# Nanobody mutations against a Desulfobacterales monooxygenase family protein

The target is an antibiotic biosynthesis monooxygenase family protein from Desulfobacterales.

Target sequence: MAMYVKMVFLKLKENNIIKFQDTYVKEVIPLVTSHKGNRFTHLLLDRDNDNEAISITAWDKKKDFEAYLNSGDFKKTSDKYSSMYIEPPIEKSYEVVASSDPLIIRIF

Starting nanobody and first template, numbered sequentially rather than by an antibody scheme: QVQLVESGGGLVRTGGSLRLSCAASGSISSFFDYKWYRQAPGLQREWIATITFTGSTWYASSVEGRFTGSRENEETVYLYLNNLEPEDTAVYYCEVSDWISGESYWGQGTQVTVSS

Modelled complex:
Amino acid sequence: MAMYVKMVFLKLKENNIIKFQDTYVKEVIPLVTSHKGNRFTHLLLDRDNDNEAISITAWDKKKDFEAYLNSGDFKKTSDKYSSMYIEPPIEKSYEVVASSDPLIIRIF
Amino acid sequence: QVQLVESGGGLVRTGGSLRLSCAASGSISSFFDYKWYRQAPGLQREWIATITFTGSTWYASSVEGRFTGSRENEETVYLYLNNLEPEDTAVYYCEVSDWISGESYWGQGTQVTVSS
Repeated sequence: MAMYVKMVFLKLKENNIIKFQDTYVKEVIPLVTSHKGNRFTHLLLDRDNDNEAISITAWDKKKDFEAYLNSGDFKKTSDKYSSMYIEPPIEKSYEVVASSDPLIIRIF
Repeated sequence: QVQLVESGGGLVRTGGSLRLSCAASGSISSFFDYKWYRQAPGLQREWIATITFTGSTWYASSVEGRFTGSRENEETVYLYLNNLEPEDTAVYYCEVSDWISGESYWGQGTQVTVSS
């Protein structure tokens, strides 16, 4: 089963970029990476549009992401951050089908 | 599978009000985000409101202050349209996005017509 990736596209209020990054490092990364099957958790900032970001989480299996969602942790952190956004987050789901890293496409 | 049905559209005079509803059936999730769009003849579809699974509400600037979204439960949301103008005439669509499945579903739309 290919690695499951969730991307969350964010538009932040002007004065919240640095605060959001700090919160992400201090709260989101430790919380999400403590969940079974989380492979990595990254925040990307758009170089051309400095109020835009992408939160990327990658999981061994889709059901690991579903367990994280059903744990209540995602809803609780989402409530905390909602005041920092200009618009609601947009999410998209991906499966890794090609990679320069053979361990990501894993065949044992 | 999820089916969405919008209702509550109709003909109303300028300054009038309507309540639209969006009802989901099938495989209901606790992580549905409901979104409202509208499309006037000859124009592109316009996002107008989102009601997230946490209950927070978001509005396009074109309708903020006049339209109010609310969530009755996980399968039903409303959009209250107040102080309607002829420019609000459009087909109004509901979309749901499910964070669990990663799937999105659309309704068929409900017509709102605002007369002078």

All structures and binding effects described here are computed, not measured.

## Trial 1: T50F

What does phenylalanine do in place of Thr50 in the binder's CDR2? T50F is predicted to be deleterious. Thr50 rests against target Pro88, whereas the variant has no reliable bound pose. The ring may be too bulky here.

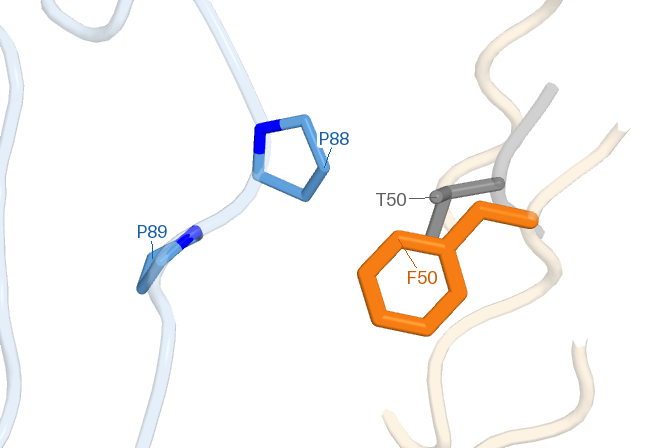
T50F, with the old side chain gray, the new one orange, and target Pro88 and Pro89 blue. Here and below, any dashes link polar atoms that lie close in one sampled model; the text counts only contacts that most of the models share.

## Trial 2: T50D/S101A

What if binder Thr50 becomes aspartate and CDR3's Ser101 becomes alanine? The pair is predicted to be deleterious, and its placement is uncertain. A charge may suit target Pro88 poorly. Ser101 hydrogen-bonds to target Lys62 through its backbone, which alanine also has, but neither mutation is tested alone.

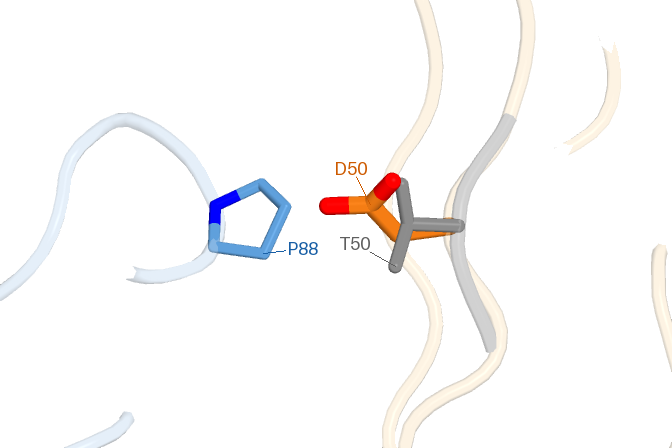
T50D near target Pro88, with the variant laid onto the template's pose.

## Trial 3: F31N

How does asparagine compare with Phe31 in CDR1? The predicted effect is strongly deleterious. Phe31 lies against target Leu69, and a small polar amide probably cannot replace that hydrophobic contact. No dependable pose emerges.

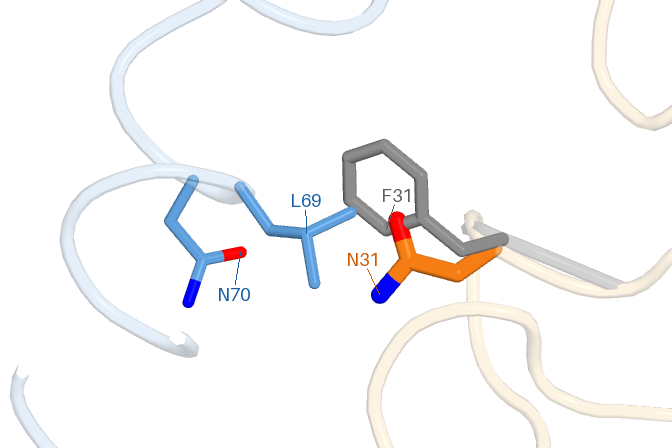
F31N overlaid on the template's pose, beside target Leu69 and Asn70.

## Trial 4: D98V

What happens when CDR3's Asp98 becomes valine? This mutation is predicted to be deleterious. Asp98 only grazes target Glu91 and the variant's pose is unclear, so the contacts do not explain the result.

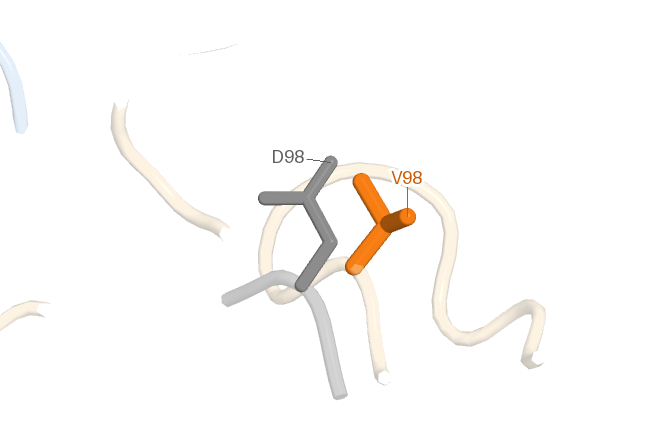
D98V, with no target residue close enough to be drawn.

## Trial 5: W99M

How does methionine fare in place of CDR3's Trp99? It is predicted to be deleterious. Trp99 presses against target Val8, Phe74 and Glu91, while the variant cannot be placed reliably. A flexible hydrophobic chain may be a poor substitute for the broad, rigid indole.

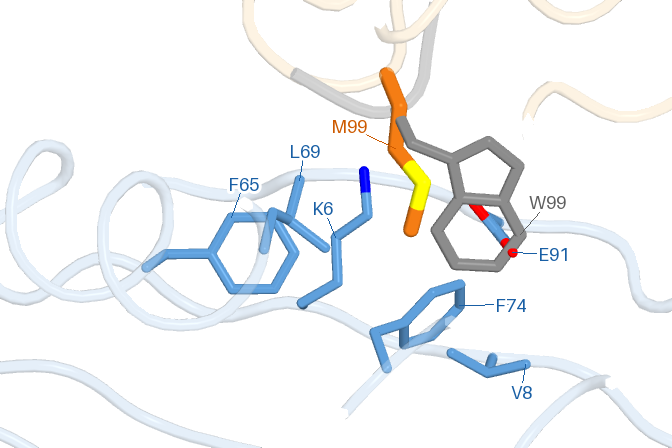
W99M among target Lys6, Val8, Phe65, Leu69, Phe74 and Glu91.

## Trial 6: F53E

What follows from changing CDR2's Phe53 to glutamate? The prediction is strongly deleterious, with no clear binding mode. Phe53 meets target Phe74 and Lys75. Although glutamate could pair with lysine, this patch seems to prefer a nonpolar surface.

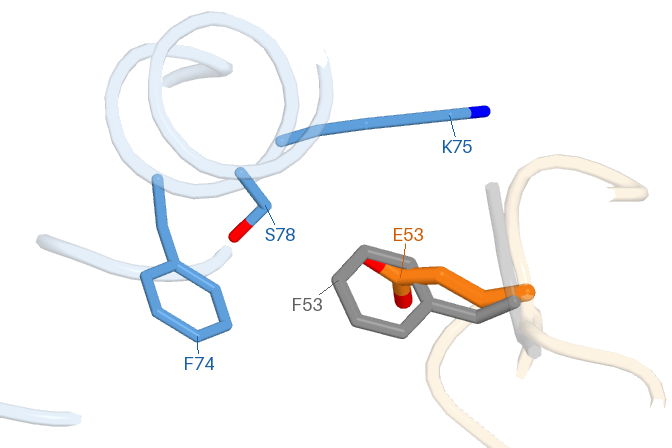
F53E superimposed on the template's pose, with target Phe74, Lys75 and Ser78.

## Trial 7: W99D

What about aspartate for binder Trp99? W99D is predicted to be strongly deleterious and leaves the pose unresolved. It removes the ring and would bring a charge toward target Val8, Phe74 and the like-charged Glu91, which may explain why it fares worse than methionine.

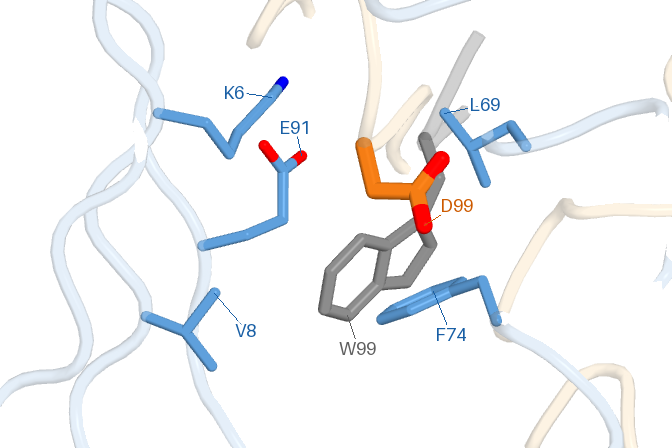
W99D laid onto the template's pose, near target Lys6, Val8, Leu69, Phe74 and Glu91.

## Trial 8: T54V/S56A

What if CDR2's Thr54 becomes valine and Ser56 becomes alanine? Together they are predicted to be beneficial, and this design becomes the template.

Thr54 contacts target Lys75 and Asp79 and hydrogen-bonds to the latter. Val54 gives up that bond, keeps both neighbors and adds target Ser78. Ala56 brushes target Ser82, where Ser56 has no steady partner. Binder Phe31 also gains target Phe74 and Lys75, and binder Phe53 gains Ser78. Closer nonpolar packing along this helix may outweigh the lost bond, though neither mutation can be credited alone.

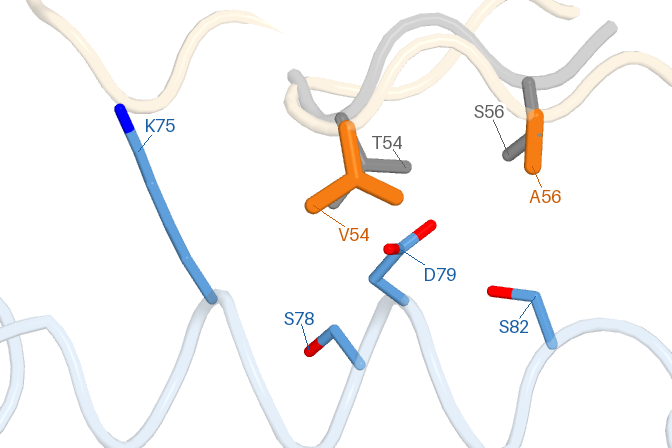
T54V/S56A beside target Lys75, Ser78, Asp79 and Ser82.

## Trial 9: F31E

How does this template respond to glutamate at binder Phe31? The change is predicted to be strongly deleterious. The ring now spans target Leu69, Phe74 and Lys75, and the variant lacks a trustworthy pose. As with asparagine, lost hydrophobic contact is the likely cause.

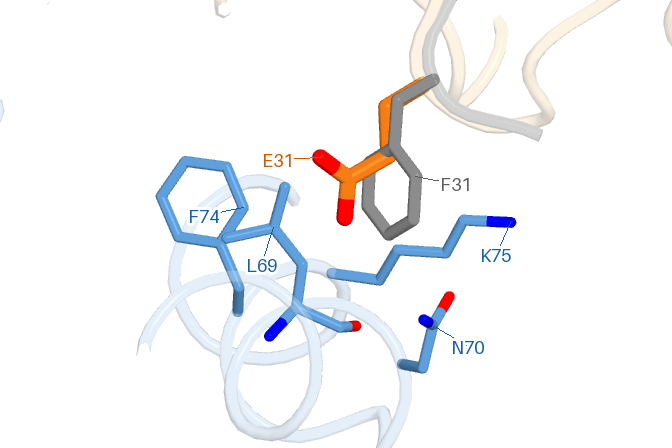
F31E overlaid on the template's pose, with target Leu69, Asn70, Phe74 and Lys75.

## Trial 10: I100V

What does shortening CDR3's Ile100 to valine do? It is predicted to be neutral, so the template keeps isoleucine. Both residues lean on target Glu66 and Leu69, suggesting that the extra carbon adds little.

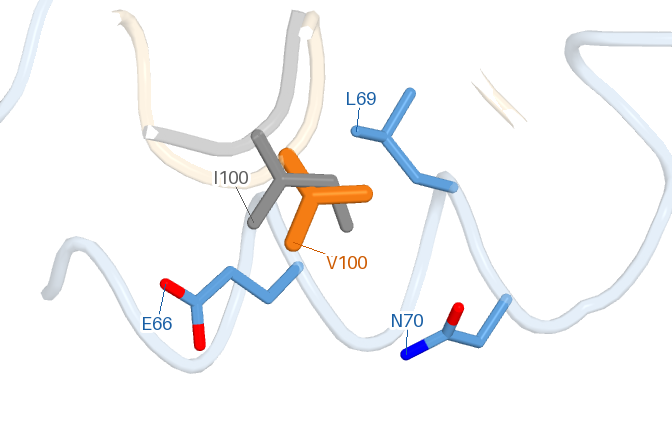
I100V next to target Glu66, Leu69 and Asn70.

## Trial 11: F31H/F53V

What if binder Phe31 becomes histidine and Phe53 becomes valine? The combination is predicted to be strongly deleterious, with no settled placement. Both phenylalanines meet target Phe74 and Lys75. A more polar ring and a short branched chain probably cover them poorly, but their effects cannot be separated.

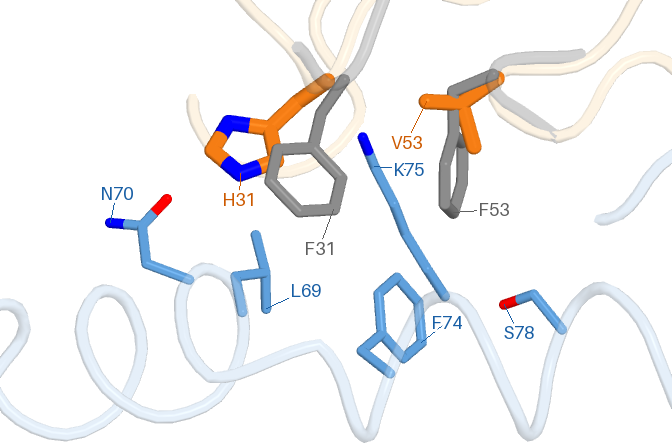
F31H/F53V laid onto the template's pose, near target Leu69, Asn70, Phe74, Lys75 and Ser78.

## Trial 12: W58F

How does phenylalanine compare with CDR2's Trp58? W58F is predicted to be beneficial and joins the template.

Trp58 hydrogen-bonds to the backbone of target Tyr85 and lies along Ile86, Glu87 and Pro88. Phe58 loses the bond but nestles against that whole stretch, Tyr85 included. The binder's framework Trp47 also regains its starting contact with Pro88. The smaller ring may fit this target loop more snugly.

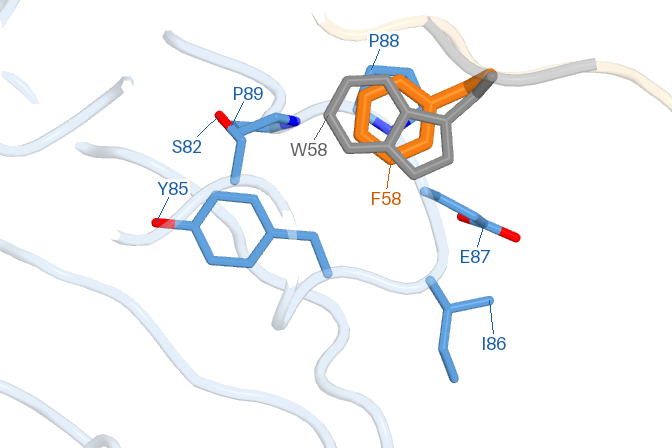
W58F with target Ser82 and Tyr85 through Pro89.

## Trial 13: F31G

What is the effect of glycine at binder Phe31? It is predicted to be strongly deleterious, and the pose becomes uncertain. No side chain remains to meet target Leu69, Phe74 and Lys75. Since glycine adds no polar side chain, loss of the ring looks like the common problem at this position.

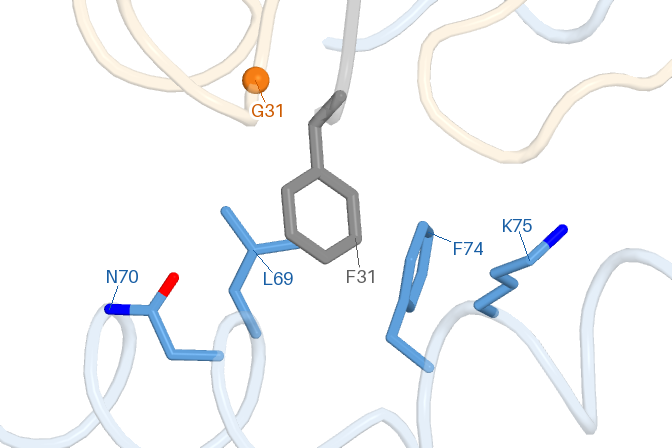
F31G beside target Leu69, Asn70, Phe74 and Lys75.

## Trial 14: F53T

How does threonine fare at binder Phe53? A strongly deleterious effect is predicted. Phe53 covers target Phe74, Lys75 and Ser78, while the variant has no convincing pose. Uncharged threonine fares poorly just as glutamate does, suggesting that the large nonpolar ring itself matters.

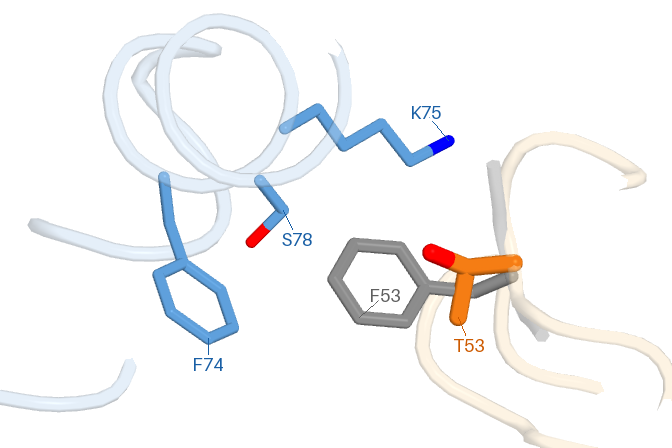
F53T superimposed on the template's pose, with target Phe74, Lys75 and Ser78.

## Trial 15: W99Q

What happens with glutamine at binder Trp99? W99Q is predicted to be strongly deleterious. The indole now touches target Val8, Phe74, Pro89 and Glu91, and without it the binder's placement is doubtful. Taken with methionine and aspartate, this suggests a need for both size and hydrophobicity.

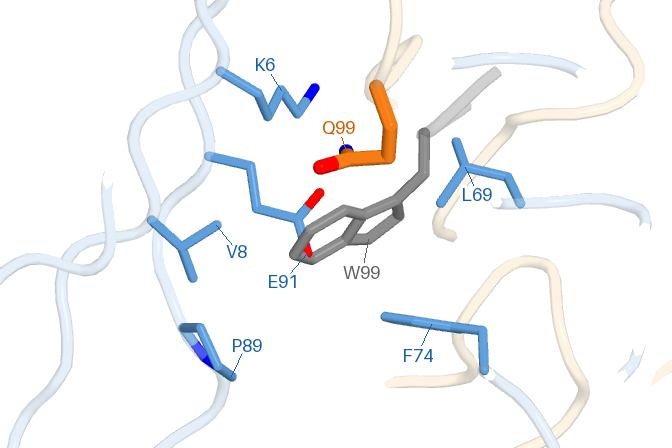
W99Q among target Lys6, Val8, Leu69, Phe74, Pro89 and Glu91.

## Trial 16: S30Q/V54R

What if CDR1's Ser30 becomes glutamine and CDR2's Val54 becomes arginine? The pair is predicted to be strongly deleterious and yields no reliable pose. In the template, Ser30's backbone hydrogen-bonds to target Lys75, and Val54 sits against Lys75, Ser78 and Asp79. Arginine may be too large despite the nearby acid, but either mutation could be responsible.

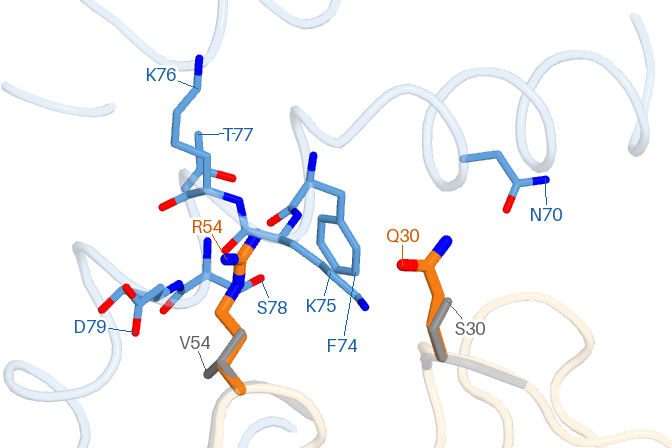
S30Q/V54R overlaid on the template's pose, with target Asn70 and Phe74 through Asp79.

## Trial 17: V54T/I100V

What comes of returning binder Val54 to threonine while Ile100 becomes valine? This is predicted to be deleterious. Thr54 keeps target Ser78 and Asp79 but loses Lys75, as do binder Ser30 and Phe31. Val100 keeps target Glu66 but loses Leu69. The neutral prediction for I100V alone points toward V54T, although that trial uses an earlier template.

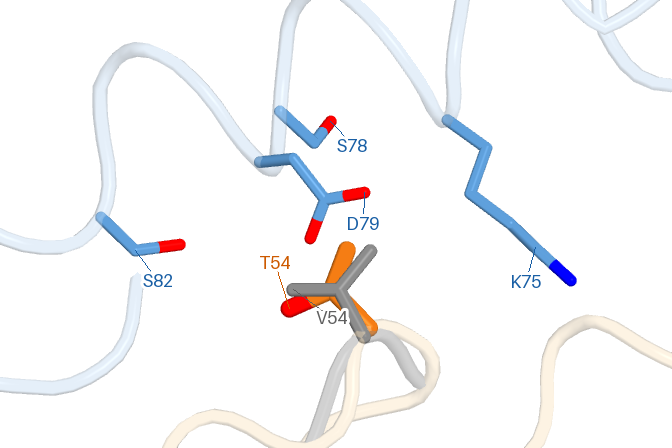
V54T beside target Lys75, Ser78, Asp79 and Ser82.

## Trial 18: G102S

What does serine do in place of CDR3's Gly102? The mutation is predicted to be beneficial and is carried into the template.

Gly102 only skims target Glu91 and Ser93. Ser102 hydrogen-bonds to both and to target Lys6, which also gains a bond to the backbone of binder Trp99. A small hydroxyl side chain seems well suited to linking these polar strand residues.

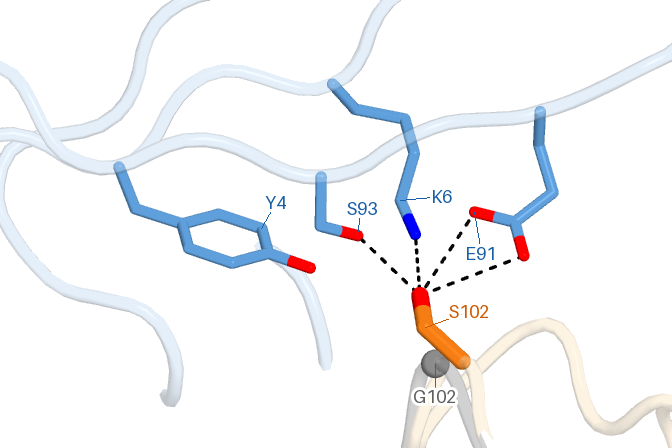
G102S with target Tyr4, Lys6, Glu91 and Ser93.

## Trial 19: S102F

How does phenylalanine compare with binder Ser102? It is predicted to be strongly deleterious, so serine stays. Phe102 rests on target Ser93, but the hydrogen bonds to Lys6, Glu91 and Ser93 are gone. A bulky nonpolar ring apparently cannot make up for them.

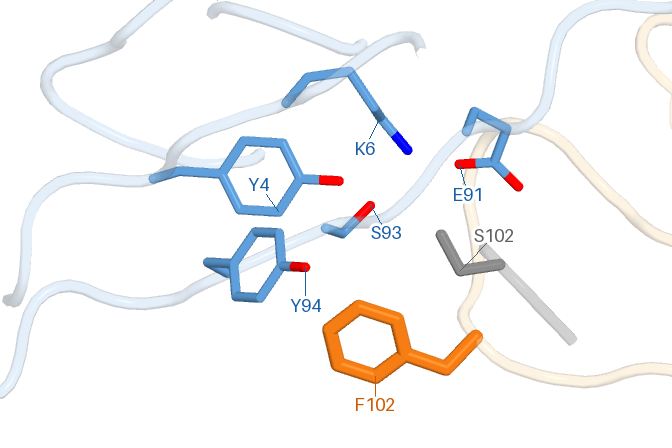
S102F near target Tyr4, Lys6, Glu91, Ser93 and Tyr94.

## The final design: T54V/S56A/W58F/G102S

The best design overall comes from trial 18. Relative to the start, its combined mutations are predicted to be strongly beneficial, though confidence in the modelled interface is moderate.

Final sequence: QVQLVESGGGLVRTGGSLRLSCAASGSISSFFDYKWYRQAPGLQREWIATITFVGATFYASSVEGRFTGSRENEETVYLYLNNLEPEDTAVYYCEVSDWISSESYWGQGTQVTVSS

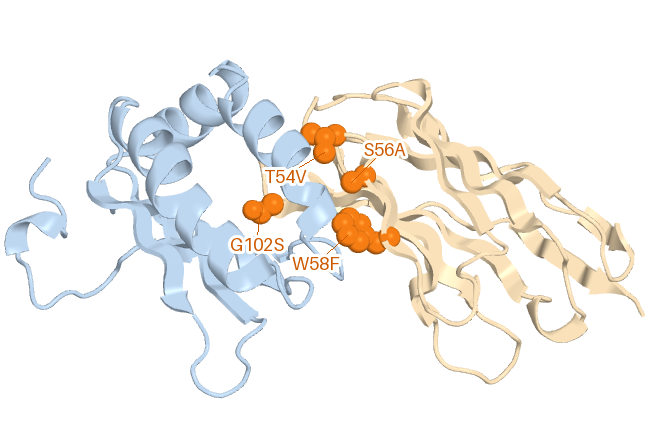
The final complex, with the target pale blue, the binder pale orange and the T54V/S56A/W58F/G102S side chains as orange spheres.

## What this target wants from a binder

The predictions favor an aromatic core of binder Phe31, Phe53 and Trp99 around target Phe74, reaching Val8, Leu69 and Lys75. Beside it, they favor compact nonpolar Val54 and Ala56, as a pair, along the target helix, and Phe58 against the target loop from Tyr85 to Pro88. Binder Trp47 and Thr50 also meet Pro88. In CDR3, Ser102 supplies hydrogen bonds to the target's polar strand residues, while position 100 accepts valine for isoleucine as a lone change.

The predictions argue against smaller, polar or charged replacements in the aromatic core, phenylalanine at binder positions 50 or 102, and valine at 98. They favor matching each patch of the target: close nonpolar fit on the helix and loop, even at the cost of a hydrogen bond, and a small polar side chain facing Lys6, Glu91 and Ser93.